A nanobody against a UBC core domain-containing protein

Target, a UBC core domain-containing protein: MEWHHSRTLQGNQFTIQTNFENRIYSLYIECGPNYPQTPPILKFNNKCNLPCVNQGNGRVDNLNLLKNWKETTTIEHLLTAIKQEMVANKGLKQPPEDAYY

Starting nanobody, numbered sequentially along the chain: QVQLQESGGGLVQAGGSLRLSCAASGNITSFHDVGWYRQAPGKEREFVAAILLFDFWAYADSVKGRFTISRDNAKNTVYLQMNSLKPEDTAVYYCASGGSTYWGQGTQVTVSS

Modelled complex:
Amino acid sequence: MEWHHSRTLQGNQFTIQTNFENRIYSLYIECGPNYPQTPPILKFNNKCNLPCVNQGNGRVDNLNLLKNWKETTTIEHLLTAIKQEMVANKGLKQPPEDAYY
Amino acid sequence: QVQLQESGGGLVQAGGSLRLSCAASGNITSFHDVGWYRQAPGKEREFVAAILLFDFWAYADSVKGRFTISRDNAKNTVYLQMNSLKPEDTAVYYCASGGSTYWGQGTQVTVSS
Repeated sequence: MEWHHSRTLQGNQFTIQTNFENRIYSLYIECGPNYPQTPPILKFNNKCNLPCVNQGNGRVDNLNLLKNWKETTTIEHLLTAIKQEMVANKGLKQPPEDAYY
Repeated sequence: QVQLQESGGGLVQAGGSLRLSCAASGNITSFHDVGWYRQAPGKEREFVAAILLFDFWAYADSVKGRFTISRDNAKNTVYLQMNSLKPEDTAVYYCASGGSTYWGQGTQVTVSS
């Protein structure tokens, strides 16, 4: 069960951090009971201005791997895609550092 | 195949600090994902912290704010800085890479009250 979610992380729900624009962003990830047949939920806790992120609630929903979900897609694939989005959108003005959804 | 060597364990008083190291040698292609785990006597092994591709990291709730994971790519080494240690942190600490395929031998951390 848990080993399908991540090869390194444990659990069906976890919060992961990363650097973006000289700040630390926190990303919540939840693998529901039908994972991997259905995609996980990925949601930023910090307000994060990226095209792939819903600015109203922080959910990562406009990401090709999620829109074209395959049950072989791993959490690490999704994290790689999110980091690629961050690199491609380096310099977008971000909301205040202490703003949360 | 990657070889992992933990070091830096020992005996420390509660409130003290230790820095663990996980040094990689051999084929390091899997070393970009590294997790720290610990196992206390009579308990199941539990996740402590991880650093993942592209500078992602995560901590178990029990260690957040006290432990910091980091890496030095020039030395092929991942560190676990452990501050404000508690007796409950006493365990054998293991690093693993390649999605928990490759494991070090473990290093003992003992925190006395």

None of these binders was made or assayed, and all structures and effects on binding are predictions.

Mutant 1. With W57->N in the binder's CDR2, the design scored far below the parent sequence, here the starting nanobody. W57 had formed a backbone hydrogen bond with target Q17 and laid its ring against the strand residues Q17, T18, N19 and I24. The mutant could not be placed reliably on the target. Asparagine offers the same backbone groups, so the missing ring was the likelier cause.

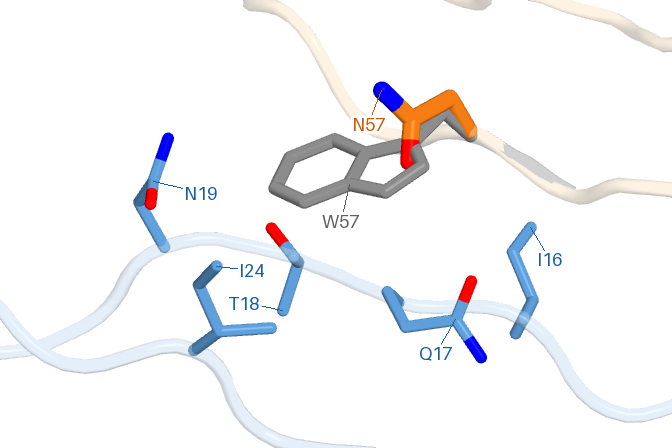
W57->N overlaid on the parent's pose, with the old side chain in gray, the new one in orange and target Q17, T18, N19 and I24 in blue. Each close-up shows one of several predicted models, with close polar atoms joined by dashes; some don't hold up in repeat predictions, and the text doesn't count them.

Mutant 2. L52->I, also in CDR2, left predicted binding essentially unchanged. L52 had rested against target loop residues T8 and L9, whereas isoleucine met W3 and E76 as the binder moved. Binder Y37 and S100 lost their hydrogen bonds to the loop backbone, and F47 left target L9. The new contacts may have offset these losses. The change was not kept.

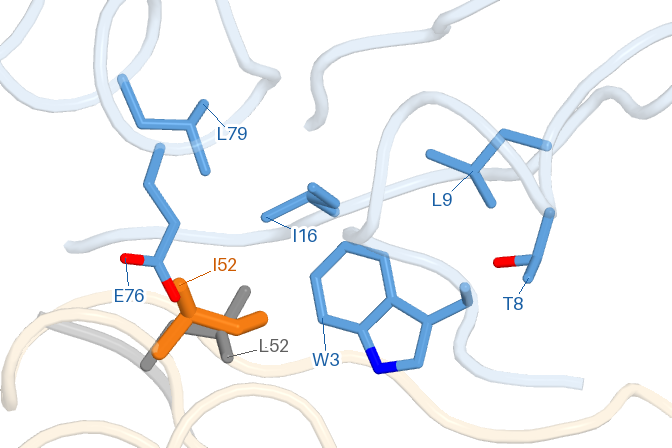
L52->I with target W3, T8, L9 and E76.

Mutant 3. The CDR2 change F56->Y was expected to give a much weaker binder. F56 had sat between the target's strand (I16, T18) and helix (L79, K83), and with tyrosine no dependable complex emerged. The added hydroxyl probably found too little room, or no polar partner, in this largely nonpolar site.

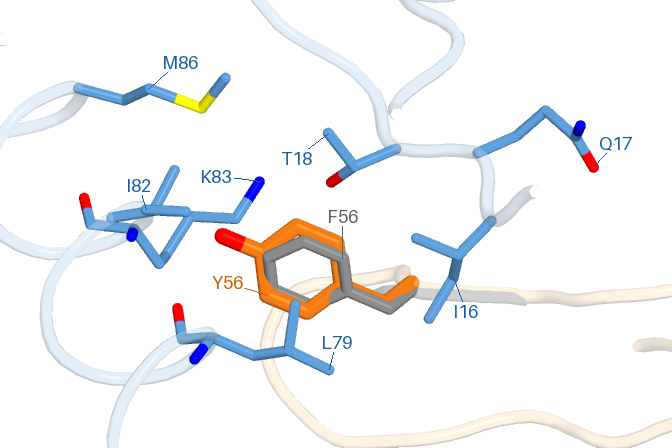
F56->Y overlaid on the parent's pose, near target I16, T18, L79 and K83.

Mutant 4. F56->L sharply reduced predicted binding, and the binder's placement became uncertain. Leucine is hydrophobic, but shorter than phenylalanine and without its flat face. Taken with the tyrosine result, this suggested that spanning target I16, T18, L79 and K83 required the right shape as well as a nonpolar surface.

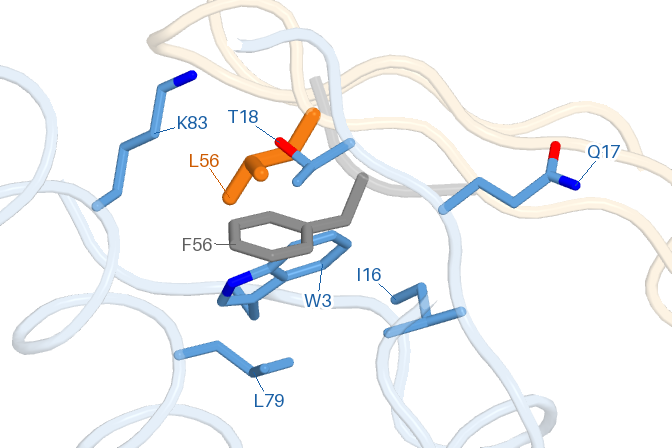
F56->L with target I16, T18, L79 and K83.

Mutant 5. The mutant carrying F54->Y in CDR2 scored about level with the parent sequence. Both rings lay against T80 and K83 on the target helix. The hydroxyl added no new contact and seemed simply to be tolerated in this setting, so F54 stayed.

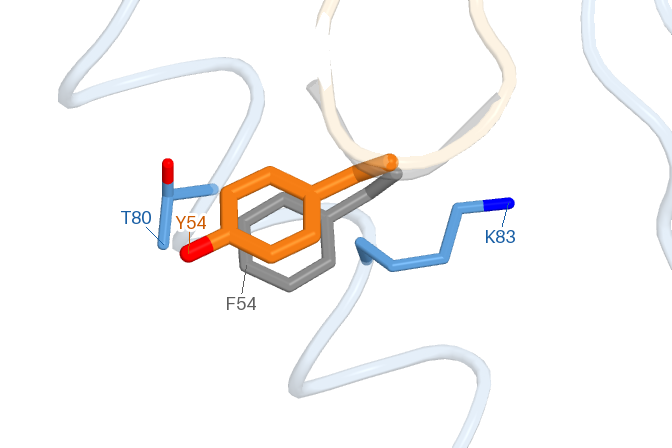
F54->Y beside target T80 and K83.

Mutant 6. Predicted binding fell steeply with W57->I. The binder adopted another orientation, in which the backbone of residue 57 bonded to target N12 in place of Q17, and the ring's contacts with Q17, T18, N19 and I24 were gone. Neither a polar nor an aliphatic replacement had sufficed, suggesting that the broad indole helped hold CDR2 along the target strand.

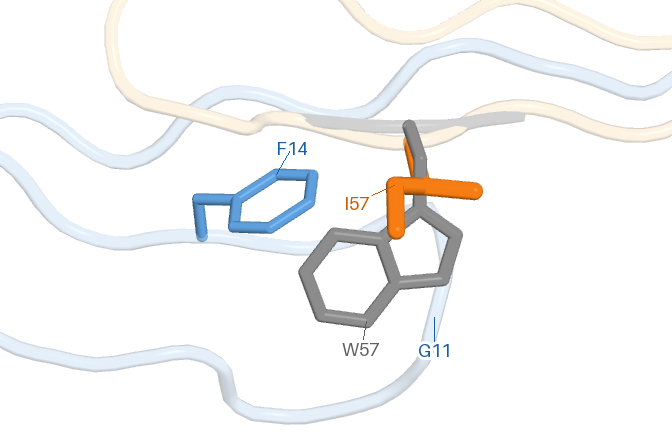
W57->I with the old binder overlaid on the new pose, near target G11 and F14.

Mutant 7. S100->Q, in CDR3, improved predicted binding. Serine had made a hydrogen bond to the backbone of target R7, while the longer glutamine only grazed H4, R7 and T8. These contacts did not explain the gain, though they showed that the serine's bond was dispensable. This mutant became the parent sequence.

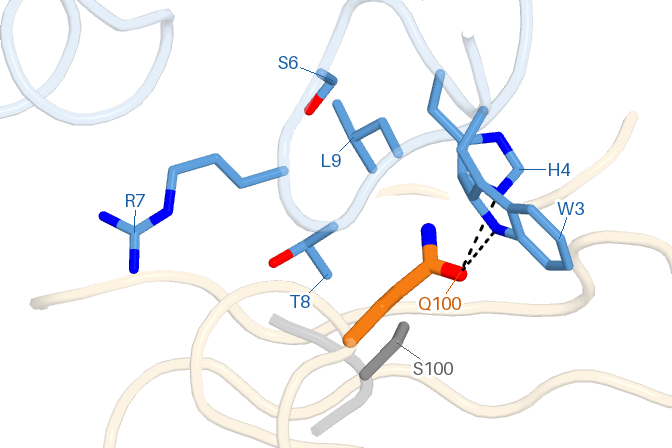
S100->Q with target H4, R7 and T8.

Mutant 8. After Q100->I, predicted binding was about the same as for the new parent sequence. Isoleucine kept no consistent contact with the target, where glutamine had brushed H4, R7 and T8, and binder F47 lost touch with target Q10. Glutamine's light contacts therefore seemed to contribute little at this stage. Q100 was retained.

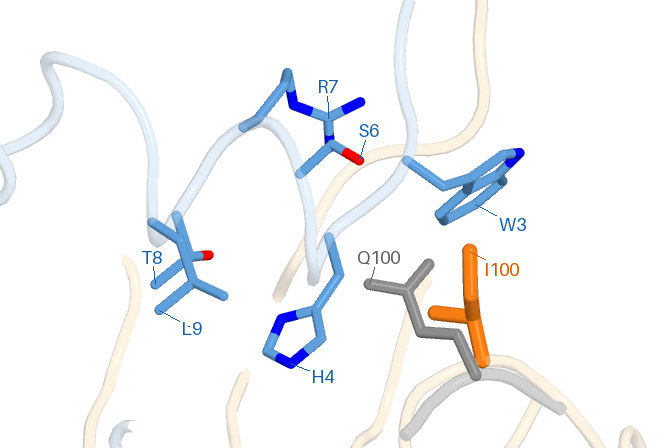
Q100->I with target H4, R7 and T8.

Mutant 9. L52->A scored far below the parent sequence, in which L52 lay against target T8 and I16. Alanine met only W3 as the binder repositioned. Binder A50 also gained contact with W3, and L53 with target L79, but Y37 lost its hydrogen bond to the T8 backbone. Isoleucine had moved the binder without a penalty, so the lost side-chain bulk was a likelier cause than movement alone.

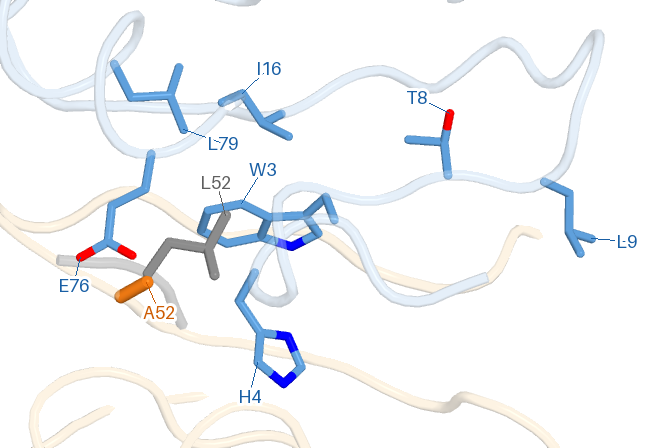
L52->A with target W3, T8 and I16.

Mutant 10. L52->Y was expected to make a stronger binder. Where leucine had touched target T8 and I16, tyrosine reached L9, I16 and L79 and formed a hydrogen bond with Q10. Its ring thus linked nonpolar residues from loop, strand and helix while the side chain also found a polar partner, a plausible basis for the gain. Binder H32 now leaned against target E76 and hydrogen-bonded to it, Y37 moved its backbone partner from target T8 to L9, and F47 gave up its contact with L9. The parent sequence now carried both S100->Q and L52->Y.

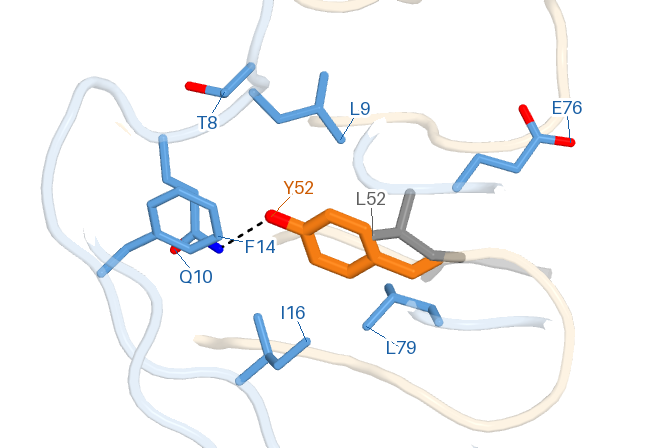
L52->Y among target T8, L9, Q10, I16 and L79.

Mutant 11. G35->F, in CDR1, greatly reduced predicted binding. Glycine had made only glancing contact with target L9, and the mutant had no well-defined position on the target. A light contact need not mean spare room: the large ring may have crowded the target loop or neighboring binder residues.

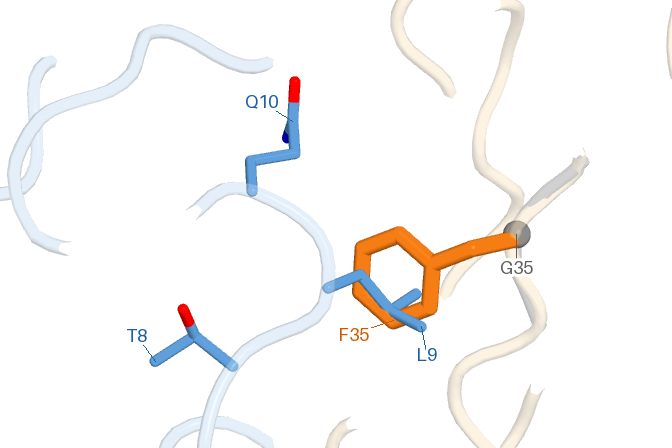
G35->F overlaid on the parent's pose, near target T8, L9 and Q10.

Mutant 12. The CDR1 mutant D33->T scored well below the parent sequence, by a large margin. D33 had sat close to target E76, a pairing of negative charges that would normally be unfavorable, yet removing the charge left no reliable complex. The contacts did not account for this. Aspartate may have supported the binder's own loop shape, or the branched threonine may have fitted poorly.

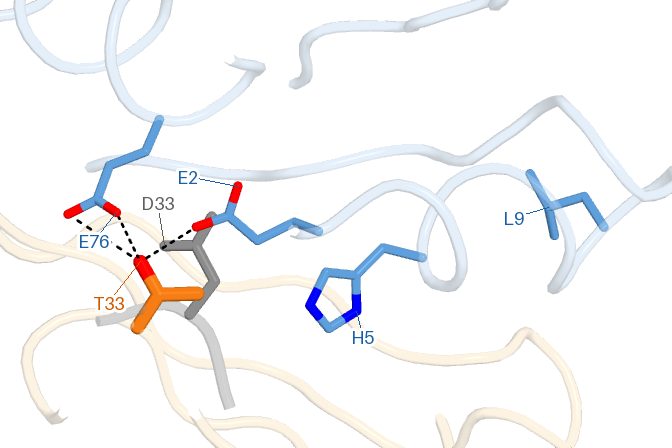
D33->T with target E2, H5, L9 and E76.

Mutant 13. F54->Y, made this time in the parent sequence containing Y52 and Q100, was expected to be a far weaker binder. F54 still rested on target T80 and K83, but the tyrosine version could not be docked with any certainty. The same change had been neutral in mutant 5, so the hydroxyl's effect depended on its background. The intervening changes may have left it less room, although the contacts did not show how.

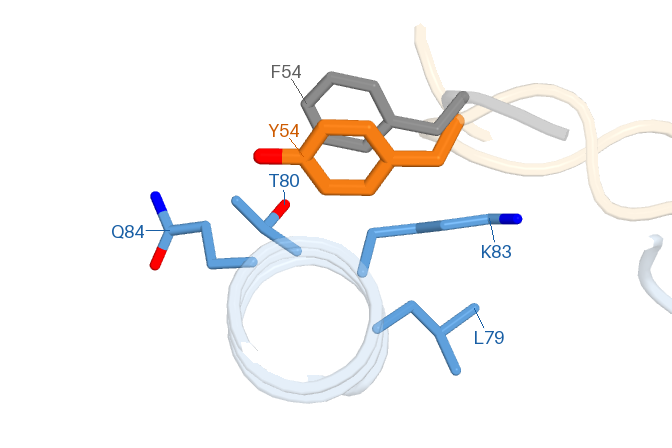
F54->Y overlaid on the parent's pose, near target L79, T80, K83 and Q84.

Mutant 14. Predicted binding was heavily reduced by L53->R in CDR2. Leucine had lain against target E76. Arginine could in principle form a salt bridge there, but no trustworthy arrangement was found. A compact nonpolar side chain may have suited the helix surface better than a long, charged one that is costly to bury.

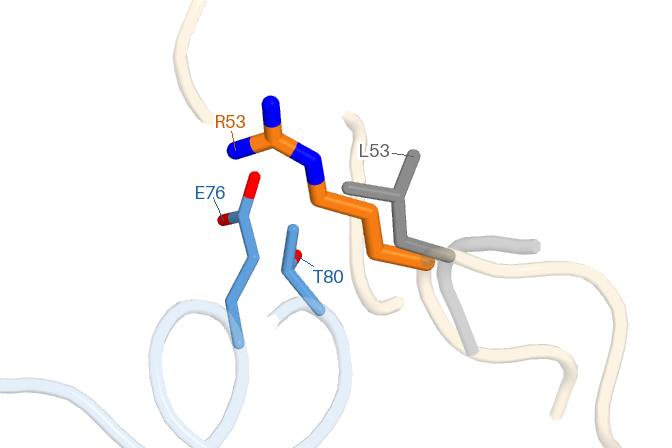
L53->R overlaid on the parent's pose, beside target E76 and T80.

Mutant 15. F56->H scored far below the parent sequence. Phenylalanine had again bridged target I16, T18, L79 and K83, and histidine left the binding mode unresolved. Its ring is flat, but smaller and more polar. Together with the tyrosine and leucine results, this pointed to a site sensitive to both shape and polarity.

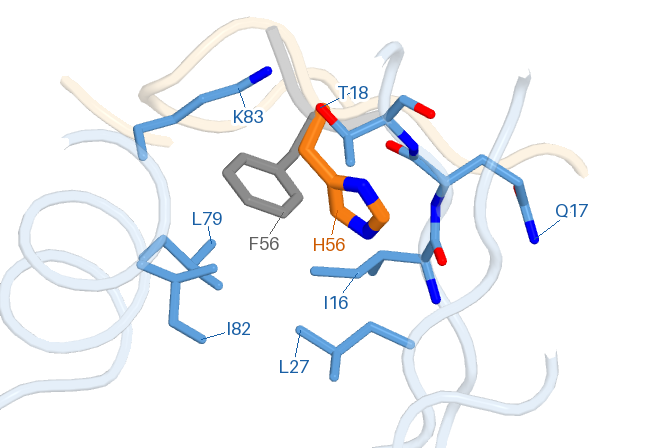
F56->H overlaid on the parent's pose, near target I16, T18, L79 and K83.

Mutant 16. With G98->Q in CDR3, predicted binding was reduced. Glycine had skimmed target S6, and glutamine reached S6 and R7 just as lightly. Meanwhile binder Q100, which in this parent sequence nestled against S6, lost that contact. The added side chain may have disturbed how CDR3 met the target loop while offering little in return.

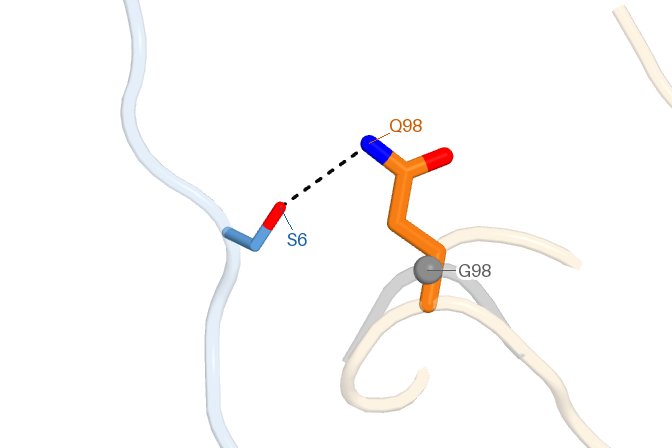
G98->Q beside target S6.

Mutant 17. A much weaker binder was expected from the neighboring change G99->F. G99 had run lightly along target S6, R7, T8 and L9, and the mutant yielded no convincing complex. Glycine probably allowed this close approach, either by lacking a side chain or by permitting a backbone bend that phenylalanine would resist.

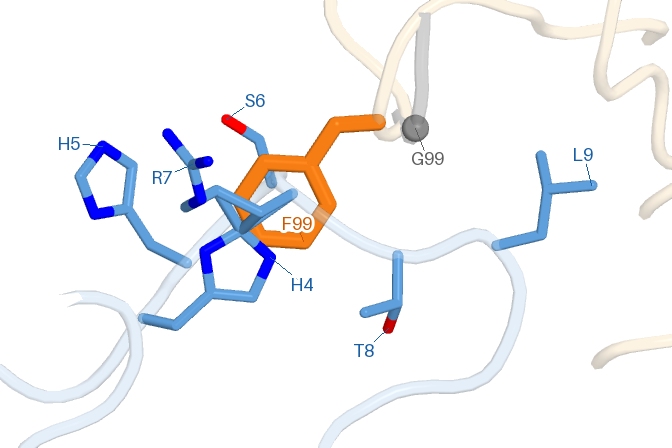
G99->F overlaid on the parent's pose, along target S6, R7, T8 and L9.

Mutant 18. A58->M, in CDR2, scored far below the parent sequence. Alanine had fitted against target I16, whereas methionine met F14 and the binder was displaced. Binder Y52 gained contact with target W3, and W57 a hydrogen bond to Q17. However, H32 no longer leaned against target E76, Y37 lost its bond to the L9 backbone, and F47 left Q10. The longer side chain probably could not fit where the methyl group had.

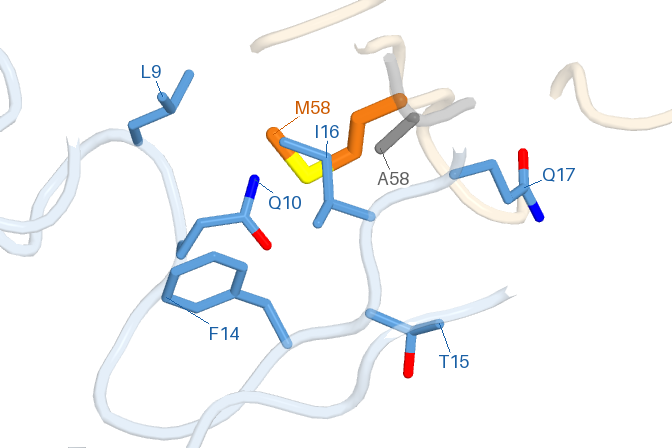
A58->M with target F14, T15, I16 and Q17.

The best design overall was mutant 10, combining L52->Y and S100->Q. It scored far above the starting nanobody, and its interface was predicted with confidence.

Final sequence: QVQLQESGGGLVQAGGSLRLSCAASGNITSFHDVGWYRQAPGKEREFVAAIYLFDFWAYADSVKGRFTISRDNAKNTVYLQMNSLKPEDTAVYYCASGGQTYWGQGTQVTVSS

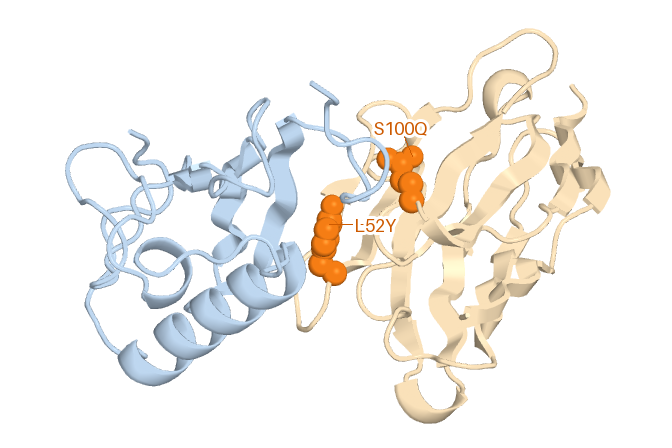
The final complex, with the target in pale blue, the binder in pale orange and the side chains changed by L52->Y and S100->Q as orange spheres.

For this target, the predictions favored an interface built on aromatic residues in the binder's CDR2. Position 56 called for phenylalanine between target I16, T18, L79 and K83, and position 57 for tryptophan along the strand at Q17 to N19, where binder D55 added hydrogen bonds to T18 and N19. At 52, tyrosine did best, joining target L9, I16 and L79 and bonding to Q10. Against the helix, leucine at 53 and phenylalanine at 54 were the safer choices.

Around this core, binder H32 met target E76, while framework residues Y37 and F47 held the loop at L9 and Q10. Q100 in the final design lay against target S6 and L9 and hydrogen-bonded to the backbones of S6 and T8, although isoleucine had done about as well before Y52 was introduced.

The predictions argued against adding bulk at binder G35, A58, G98 and G99, or removing it at 52 and 57. They also disfavored the two changes that looked helpful on charge alone, D33->T and L53->R, both near target E76. Finally, they favored rechecking even a conservative change after the sequence had moved on, since F54->Y was neutral in one background and costly in another.